Side-chain swaps in a nanobody against a Nocardia TerD family protein

The target is a TerD family protein from Nocardia, possibly a single domain of it.

Target sequence: MSVPLLDGDGAPLDCVEWALGWDSLESALGVEVDPGVAVANRFDVNLAALMFSGEQLVDVVFHEHLMSADGAVRHTGDNLTGEGVGANEHILVDLSRISDAVTSIFFTATSYTAMPFTEIPNSYCRVTDPTTLLDIARYTLTGSSDTAFVVGKLTRTPVEWVFAGIGVGAPATHVAEMVPYLAPYLP

Starting nanobody, numbered sequentially rather than by an antibody scheme: DVQLVESGGGLVQPGGSLRLSCAASGDIFSIITEGWYRQAPGKQRELVATIEFYGLIEYADSVKGRFTISRDNAKNTVYLQMNSLRPEDTAVYYCNALRVVRGPIYEDYWGQGTLVTVSS

Here is the predicted structure of the unmutated complex.
């Protein structure tokens, strides 16, 4: 189901934020560990955005390519520890700056070390209006036995951008491997 | 597991053109970077051009404006269009692919090379 991206006044949003969060090893185990040893190497979950023109992949924003060529999509970088309140990784999308050639943007989460989401405590993904901090959507990832997840997509219409949740698992461990799993959801 | 098959090398006069092809088979959706390298006699292998799976292209300074890398996803083939060829472009050209094995673990694959000779 696709929904328009609107603010509280019914005006089109200029920006949306995708956020990926999970608990640290210390929180999951209920014990204190040395910060640089255990936490940095336990959970490495990556949020990515894949930008399409029709069926053609034209850009990807992820931890090794932090900003799209048009400047519209920006990854805030890895949270190495998973510590603190709130999400660990963020992608900001400036809907007004997205290149006219781009027709859809997909969001994925991958477990880079191949640990399935059933083993990553309290993992979730949120879509938010960054100006109000209110959720547009929220997805629990913890119950999935897969190593990757197609979270949802943004689609350009003649009037506005719309959001649709997807929520399908995949056995990938890198964003490049996600591309075949997006094909059913392309226009 | 990836196999790379190169073609298109040969003898050409200065100012001429050649188009190299590199067809990939196997785990092609795990390929993250493809490219062309070359090695002239008595020299180290050098980068010519790369293309990322998301489309970013880079060229060595010595070939910018003369060479163009491109990819045909339907044929799983990467091309190097070489124009305005000079004698110093004479080398064995190698296709390369970088593949994700698992997460942060990558492997390089190389073709066997194709000879390009630029001479009168």
């Amino acid at each position: 189901m696709s929904v328009p991206l609107l603010d509280g006044d019914g005006a089109p949003l200029d920006c949306v934020e995708w956020a990926l969060g999970w608990d640290s090893l210390e929180s999951a185990l209920g014990v204190e560990v040395d910060p640089g040893v255990a936490v940095a190497n336990r959970f490495d979950v990556n949020l990515a955005a894949l930008m399409f023109s029709g069926e053609q992949l034209v850009d990807v924003v992820f931890h090794e390519h932090l900003m799209s060529a048009d400047g519209a999509v920006r990854h805030t970088g890895d949270n190495l520890t998973g510590e603190g309140v709130g999400a660990n990784e963020h992608i900001l999308v400036d809907l007004s700056r997205i290149s006219d050639a781009v027709t859809s943007i997909f969001f994925t989460a991958t477990s880079y070390t191949a640990m399935p989401f059933t083993e990553i405590p309290n993992s979730y993904c949120r879509v938010t209006d960054p100006t109000t901090l209110l959720d547009i959507a929220r997805y629990t990832l913890t119950g999935s036995s897969d190593t990757a997840f197609v979270v949802g997509k943004l689609t350009r219409t003649p009037v506005e951008w719309v959001f649709a949740g997807i929520g399908v698992g995949a056995p990938a461990t890198h964003v490049a491997e996600m591309v075949p799993y997006l094909a059913p959801y392309l226009p | 597991d990836v196999q790379l098959v190169e073609s298109g090398g040969g003898l050409v006069q200065p100012g001429g053109s050649l188009r190299l092809s590199c067809a990939a088979s196997g785990d092609i959706f795990s390929i993250i970077t493809e490219g062309w390298y070359r090695q002239a006699p008595g020299k180290q292998r050098e980068l010519v051009a790369t293309i990322e799976f998301y489309g970013l292209i880079e060229y060595a300074d010595s070939v910018k404006g003369r060479f163009t890398i491109s990819r045909d996803n339907a044929k799983n083939t990467v091309y190097l269009q070489m124009n305005s060829l000079r004698p110093e472009d004479t080398a064995v050209y190698y296709c390369n692919a970088l593949r994700v094995v698992r997460g942060p673990i990558y492997e390089d694959y190389w073709g066997q090379g194709t000879l390009v000779t630029v001479s009168s």

All structures and outcomes described here are computed predictions, and none has been measured in an experiment.

(1) The first candidate changes binder tyrosine 54 to phenylalanine, removing a hydroxyl from CDR2. In the starting design, which serves as the running best, Tyr54 lies against the target's strand residues Asp59 and Val60 and loop residues Phe62 and His65. Predicted affinity is lower, and the swap is dropped. The candidate cannot be placed reliably on the target, so its contacts are unknown. The hydroxyl may suit this partly polar patch, although no hydrogen bond is seen for it.

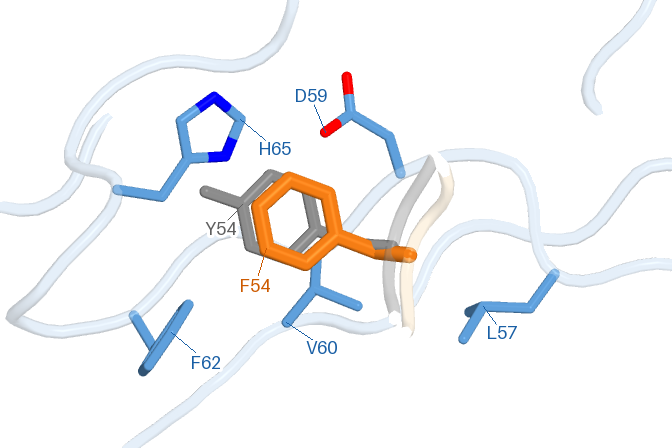
Binder tyrosine 54 to phenylalanine, with the old side chain in gray, the new one in orange, and target residues Leu57, Asp59, Val60, Phe62 and His65 in blue. The close-ups each come from a single predicted structure, whose polar contacts are dashed; the description keeps to bonds found in a majority of the models.

(2) Binder glycine 103 to proline puts a rigid ring into CDR3, at a residue whose backbone hydrogen-bonds to target Thr173. The modelled interaction gets much weaker than that of the running best. No dependable arrangement of the complex emerges. Proline restricts the backbone and has no amide hydrogen, and either property could disturb the bond to Thr173.

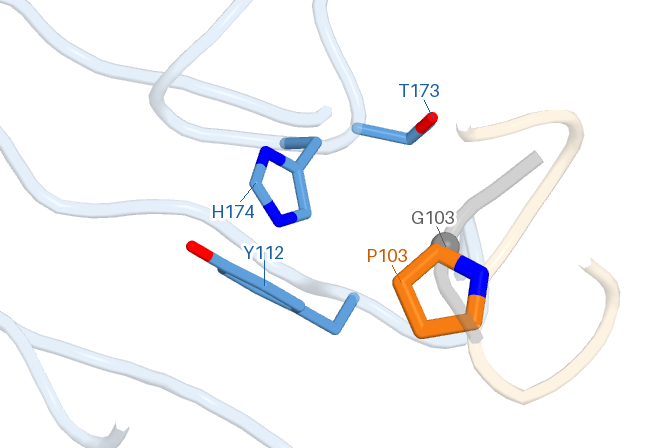
Binder glycine 103 to proline, shown with target Tyr112, Thr173 and His174.

(3) Binder glycine 103 to threonine adds a small, branched, polar side chain at the same backbone contact with target Thr173. Predicted binding is far weaker, and the nanobody's position is again uncertain. Threonine keeps the amide hydrogen, so its absence cannot account for both results. More likely, the site has no room for a side chain or needs a backbone shape that only glycine adopts easily.

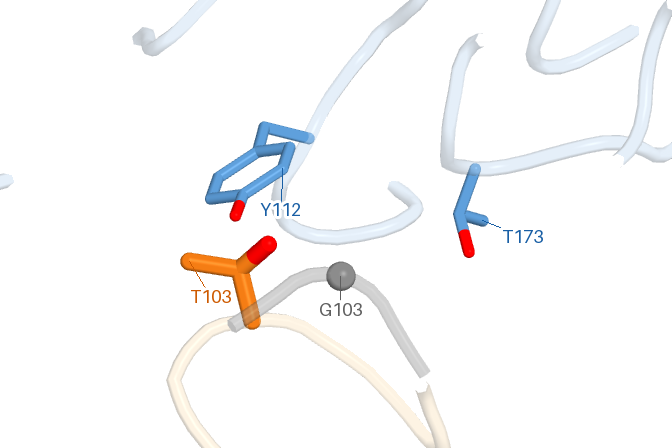
Binder glycine 103 to threonine, laid onto the earlier design's pose, with target Tyr112 and Thr173.

(4) Further along CDR3, binder tyrosine 106 to leucine replaces a residue that hydrogen-bonds to target loop residues Glu64 and Tyr112. The swap is predicted to be harmless but brings no gain, and the running best stands. Leu106 makes no consistent contact with the target. The tyrosine's hydrogen bonds therefore seem to add little overall, perhaps because water can satisfy the same groups.

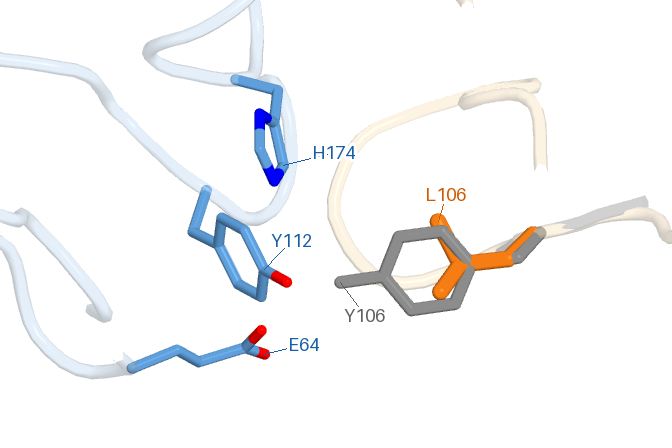
Binder tyrosine 106 to leucine, shown with target Glu64, Tyr112 and His174.

(5) In CDR2, binder phenylalanine 53 to leucine trades an aromatic ring for a smaller aliphatic group. Phe53 rests on a hydrophobic patch formed by the target's Leu57 and Val60, in a strand, and Val175 and Ala176, in a helix. The candidate is predicted to bind much worse and is discarded. It has no well-defined position on the target. Hydrophobicity alone appears insufficient here, and the broad ring may be needed to span strand and helix.

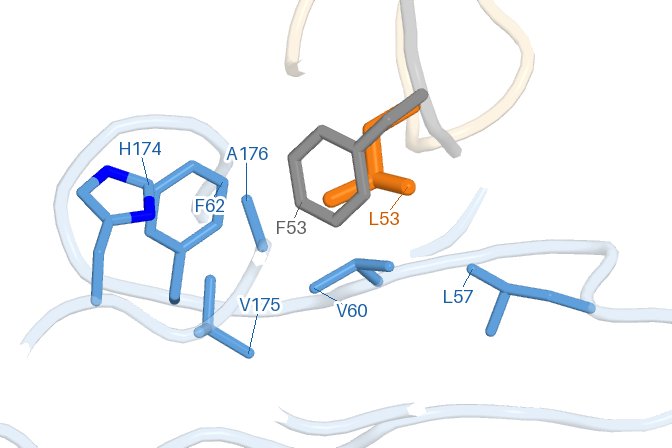
Binder phenylalanine 53 to leucine, shown with target Leu57, Val60, Phe62, His174, Val175 and Ala176.

(6) Binder tyrosine 106 to lysine places a flexible, positively charged side chain where the tyrosine hydrogen-bonds to target Glu64 and Tyr112. Predicted affinity is higher, and this candidate becomes the running best. Lys106 forms a salt bridge with Glu64 and does not retain the bond to Tyr112. Since tyrosine and leucine perform about equally, the gain probably comes from pairing opposite charges.

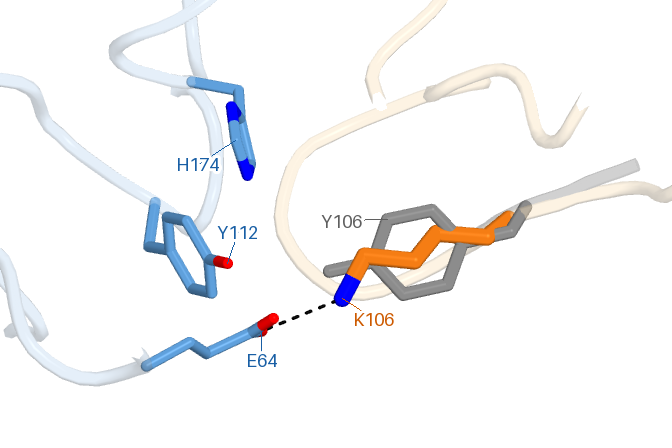
Binder tyrosine 106 to lysine, shown with target Glu64, Tyr112 and His174.

(7) With Lys106 in place, binder glycine 103 to phenylalanine introduces a large aromatic group at the backbone hydrogen bond to target Thr173. The swap is predicted to be very harmful and is not kept. The modelled complex is too uncertain to yield contacts. As with proline and threonine, crowding or a distorted CDR3 loop is the likely cause.

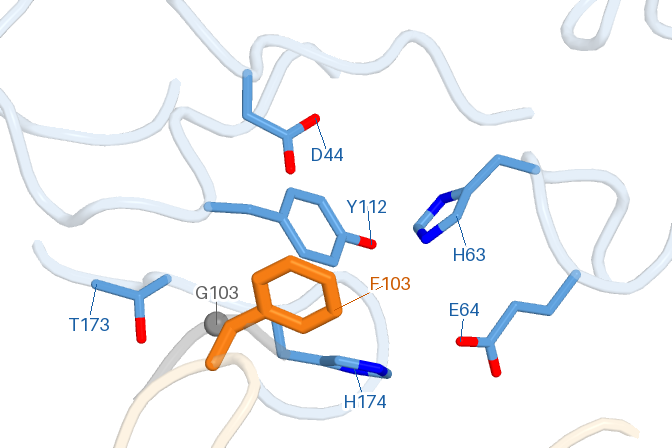
Binder glycine 103 to phenylalanine, shown with target Asp44, His63, Glu64, Tyr112, Thr173 and His174.

(8) In CDR1, binder phenylalanine 29 to asparagine substitutes a small polar residue for a ring that leans on Pro180 in the target helix. The modelled interaction gets stronger, and Asn29 joins Lys106 in the running best. Asn29 still touches Pro180 and gains no new partner, so the contacts do not explain the improvement. One possibility is that this spot is exposed enough to suit an amide better than a bulky hydrophobic ring.

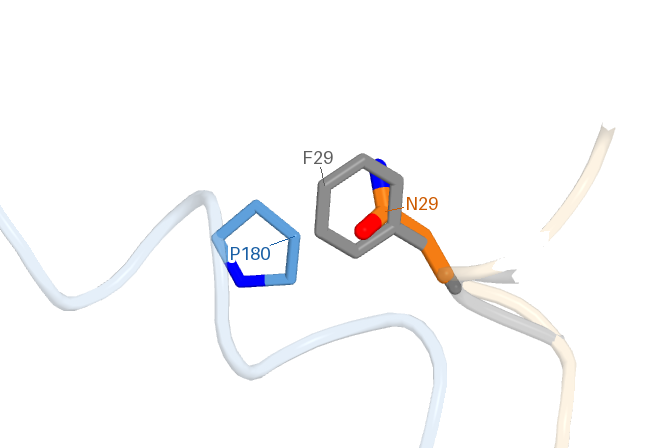
Binder phenylalanine 29 to asparagine, shown with target Pro180.

(9) Binder tyrosine 54 to tryptophan enlarges the aromatic group that covers target Asp59, Val60, Phe62 and His65. Predicted binding is essentially unchanged, so Tyr54 stays. Trp54 meets the same target residues, while binder Ser30 gains a close contact with target Glu177. Tryptophan and tyrosine both carry a hydrogen-bond donor on an aromatic ring, which phenylalanine lacks. That shared feature may be why either suits this mixed polar and nonpolar surface.

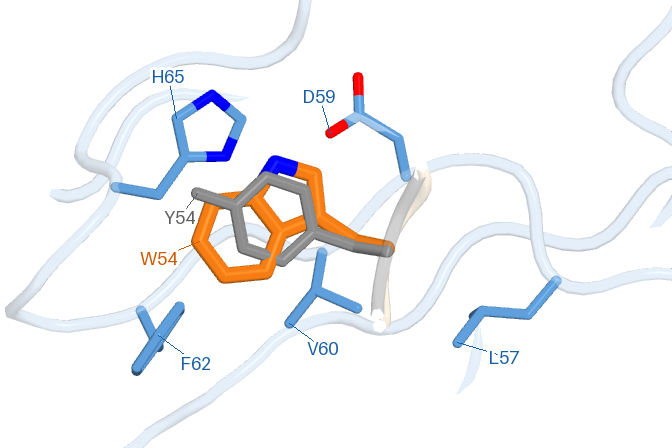
Binder tyrosine 54 to tryptophan, shown with target Leu57, Asp59, Val60, Phe62 and His65.

(10) Binder phenylalanine 53 to tyrosine adds a hydroxyl to a ring that, in the running best, contacts target Leu57, Val60 and Ala176. Predicted affinity is much lower, and the swap is rejected. Tyr53 keeps these contacts, but binder Ser30 loses its hydrogen bond to target Glu177, and binder Tyr54 loses contact with target Phe62. The hydroxyl probably fits poorly in the hydrophobic patch and shifts the neighboring residues. Together with the leucine result, this suggests a site selective for both shape and nonpolar character.

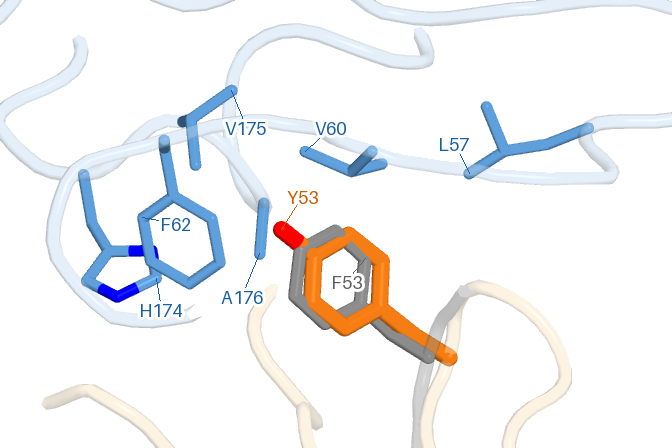
Binder phenylalanine 53 to tyrosine, shown with target Leu57, Val60, Phe62, His174, Val175 and Ala176.

(11) Binder glycine 103 to leucine sets a flexible hydrophobic side chain on the backbone that bonds to target Thr173. This candidate is predicted to bind far worse than the running best. It settles into no trustworthy binding geometry. Rigid, polar, aromatic and aliphatic replacements all give the same result, which points to a need for glycine's small size or backbone freedom.

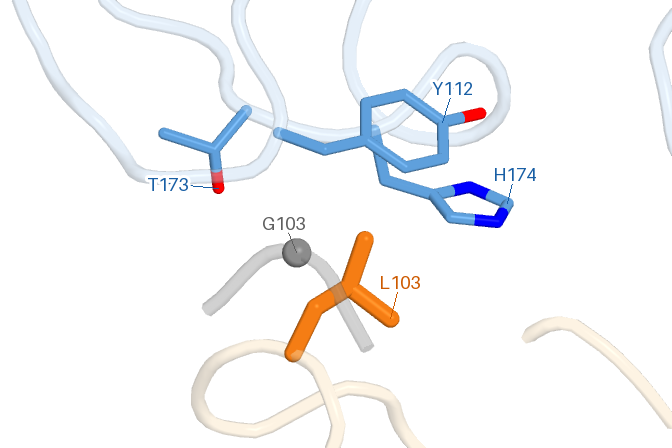
Binder glycine 103 to leucine, shown with target Tyr112, Thr173 and His174.

(12) Binder tyrosine 54 to arginine brings a positive charge to the position touching target Asp59, Val60, Phe62 and His65. The modelled interaction gets much weaker, and Tyr54 is retained. Arg54 stays against Val60, Phe62 and His65 and hydrogen-bonds to His65, but it loses Asp59 instead of forming a salt bridge with it. Binder Phe53 also separates from target Leu57, while binder Ser30 gains a close contact with target Glu177. A donor without an aromatic ring appears inadequate here, and a nearby acidic residue does not guarantee a charge pair.

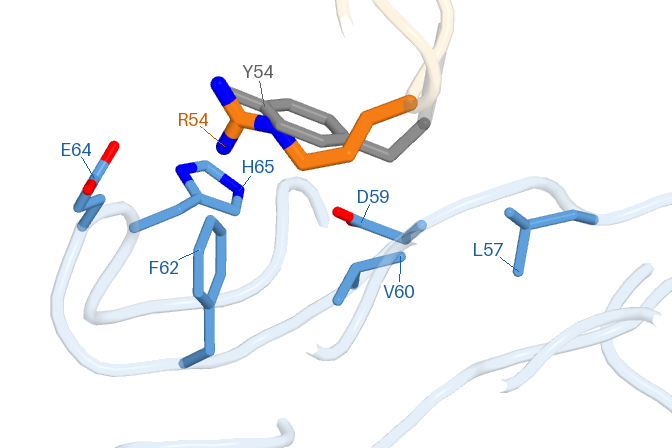
Binder tyrosine 54 to arginine, shown with target Leu57, Asp59, Val60, Phe62, Glu64 and His65.

(13) Binder phenylalanine 53 to valine shortens the side chain that meets target Leu57, Val60 and Ala176. Predicted binding is much weaker, leaving the running best as it is. The nanobody's placement on the target is unresolved. Like leucine, valine probably covers too little of the patch, and phenylalanine remains the best fit among the residues tried.

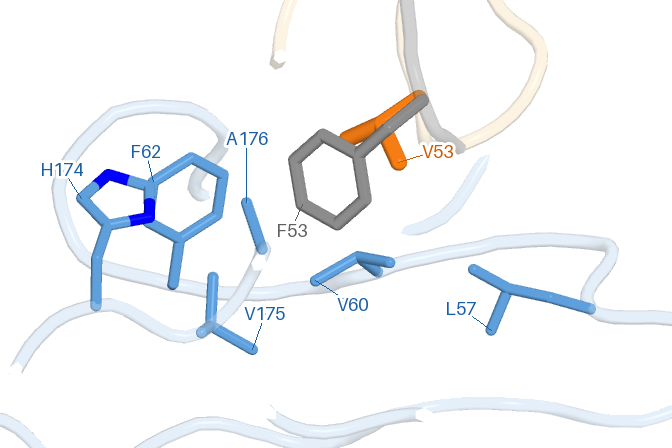
Binder phenylalanine 53 to valine, shown with target Leu57, Val60, Phe62, His174, Val175 and Ala176.

(14) In CDR3, binder proline 104 to glycine removes a ring that sits against target Tyr112. The swap is predicted to be harmful and is not carried forward. Gly104 only grazes Tyr112, and binder Gly103 loses its backbone hydrogen bond to target Thr173. Binder Ser30 also exchanges its hydrogen bond to target Glu177 for a simple close contact. Proline thus seems both to supply a surface for Tyr112 and to hold the adjacent backbone in position.

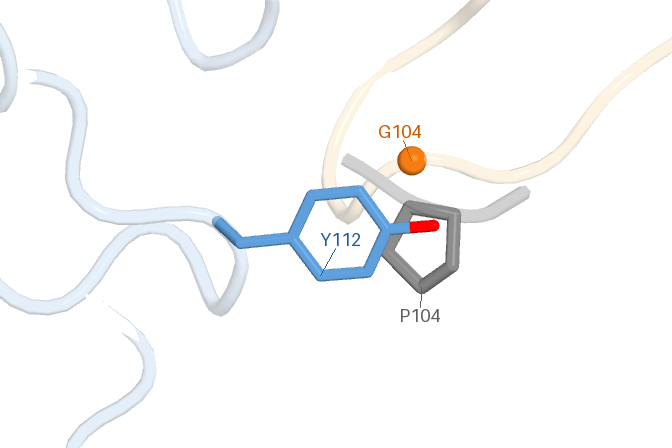
Binder proline 104 to glycine, shown with target Tyr112.

(15) In CDR1, binder serine 30 to glycine removes a side chain from a residue that hydrogen-bonds to Glu177 in the target helix. Predicted affinity is higher, and the candidate becomes the running best. Gly30 merely brushes target Ala176 and Glu177, but binder Asn29 now lies against Glu177 and hydrogen-bonds to its backbone. Binder Phe53 loses contact with target Leu57. Glycine may let CDR1 settle so that Asn29 reaches the helix, outweighing the lost contacts. This swap is tried only with Asn29 present, so its benefit may depend on that neighbor.

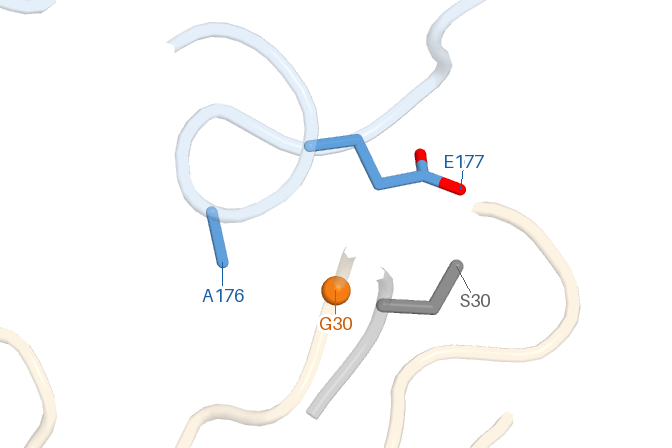
Binder serine 30 to glycine, shown with target Ala176 and Glu177.

The best design overall carries phenylalanine 29 to asparagine, serine 30 to glycine and tyrosine 106 to lysine. It is predicted to bind far better than the starting nanobody, with moderate confidence in the modelled interface.

Final sequence: DVQLVESGGGLVQPGGSLRLSCAASGDINGIITEGWYRQAPGKQRELVATIEFYGLIEYADSVKGRFTISRDNAKNTVYLQMNSLRPEDTAVYYCNALRVVRGPIKEDYWGQGTLVTVSS

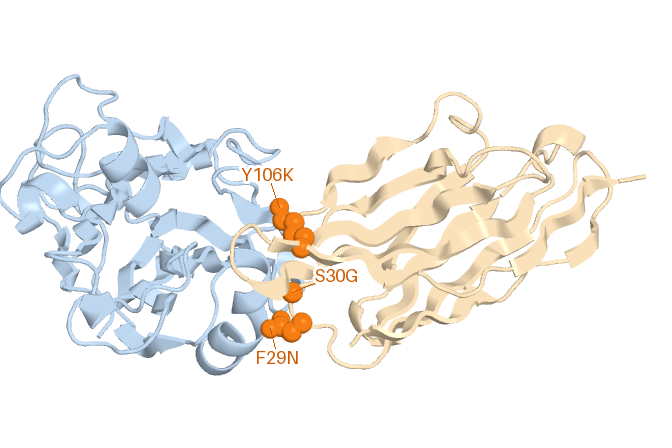
The whole final complex, with the target in pale blue, the binder in pale orange and the side chains that differ from the start as orange spheres.

Against this target, the predictions favor an aromatic pair in the binder's CDR2. Position 53 prefers phenylalanine, which in the final design contacts target Val60, Phe62, Val175 and Ala176. Smaller aliphatic residues and an added hydroxyl are both best avoided there. Position 54 prefers an aromatic ring with a polar group, either tyrosine or tryptophan, over target Asp59, Val60, Phe62 and His65. Phenylalanine and especially arginine are predicted to weaken binding at that position.

In CDR3, the predictions favor keeping Gly103 for its backbone bond to target Thr173, keeping Pro104 against target Tyr112, and using lysine at position 106 to pair with target Glu64. Adding a side chain at 103 or removing the ring at 104 is disfavored. Binder Ile32, Val100 and Arg102 also contact the target, at Ala176, His174 and the Thr113–Ala114 loop respectively, but their preferences are untested. In CDR1, the predictions favor a small polar residue followed by a flexible one, with Asn29 meeting target Glu177 and Pro180 and Gly30 beside it.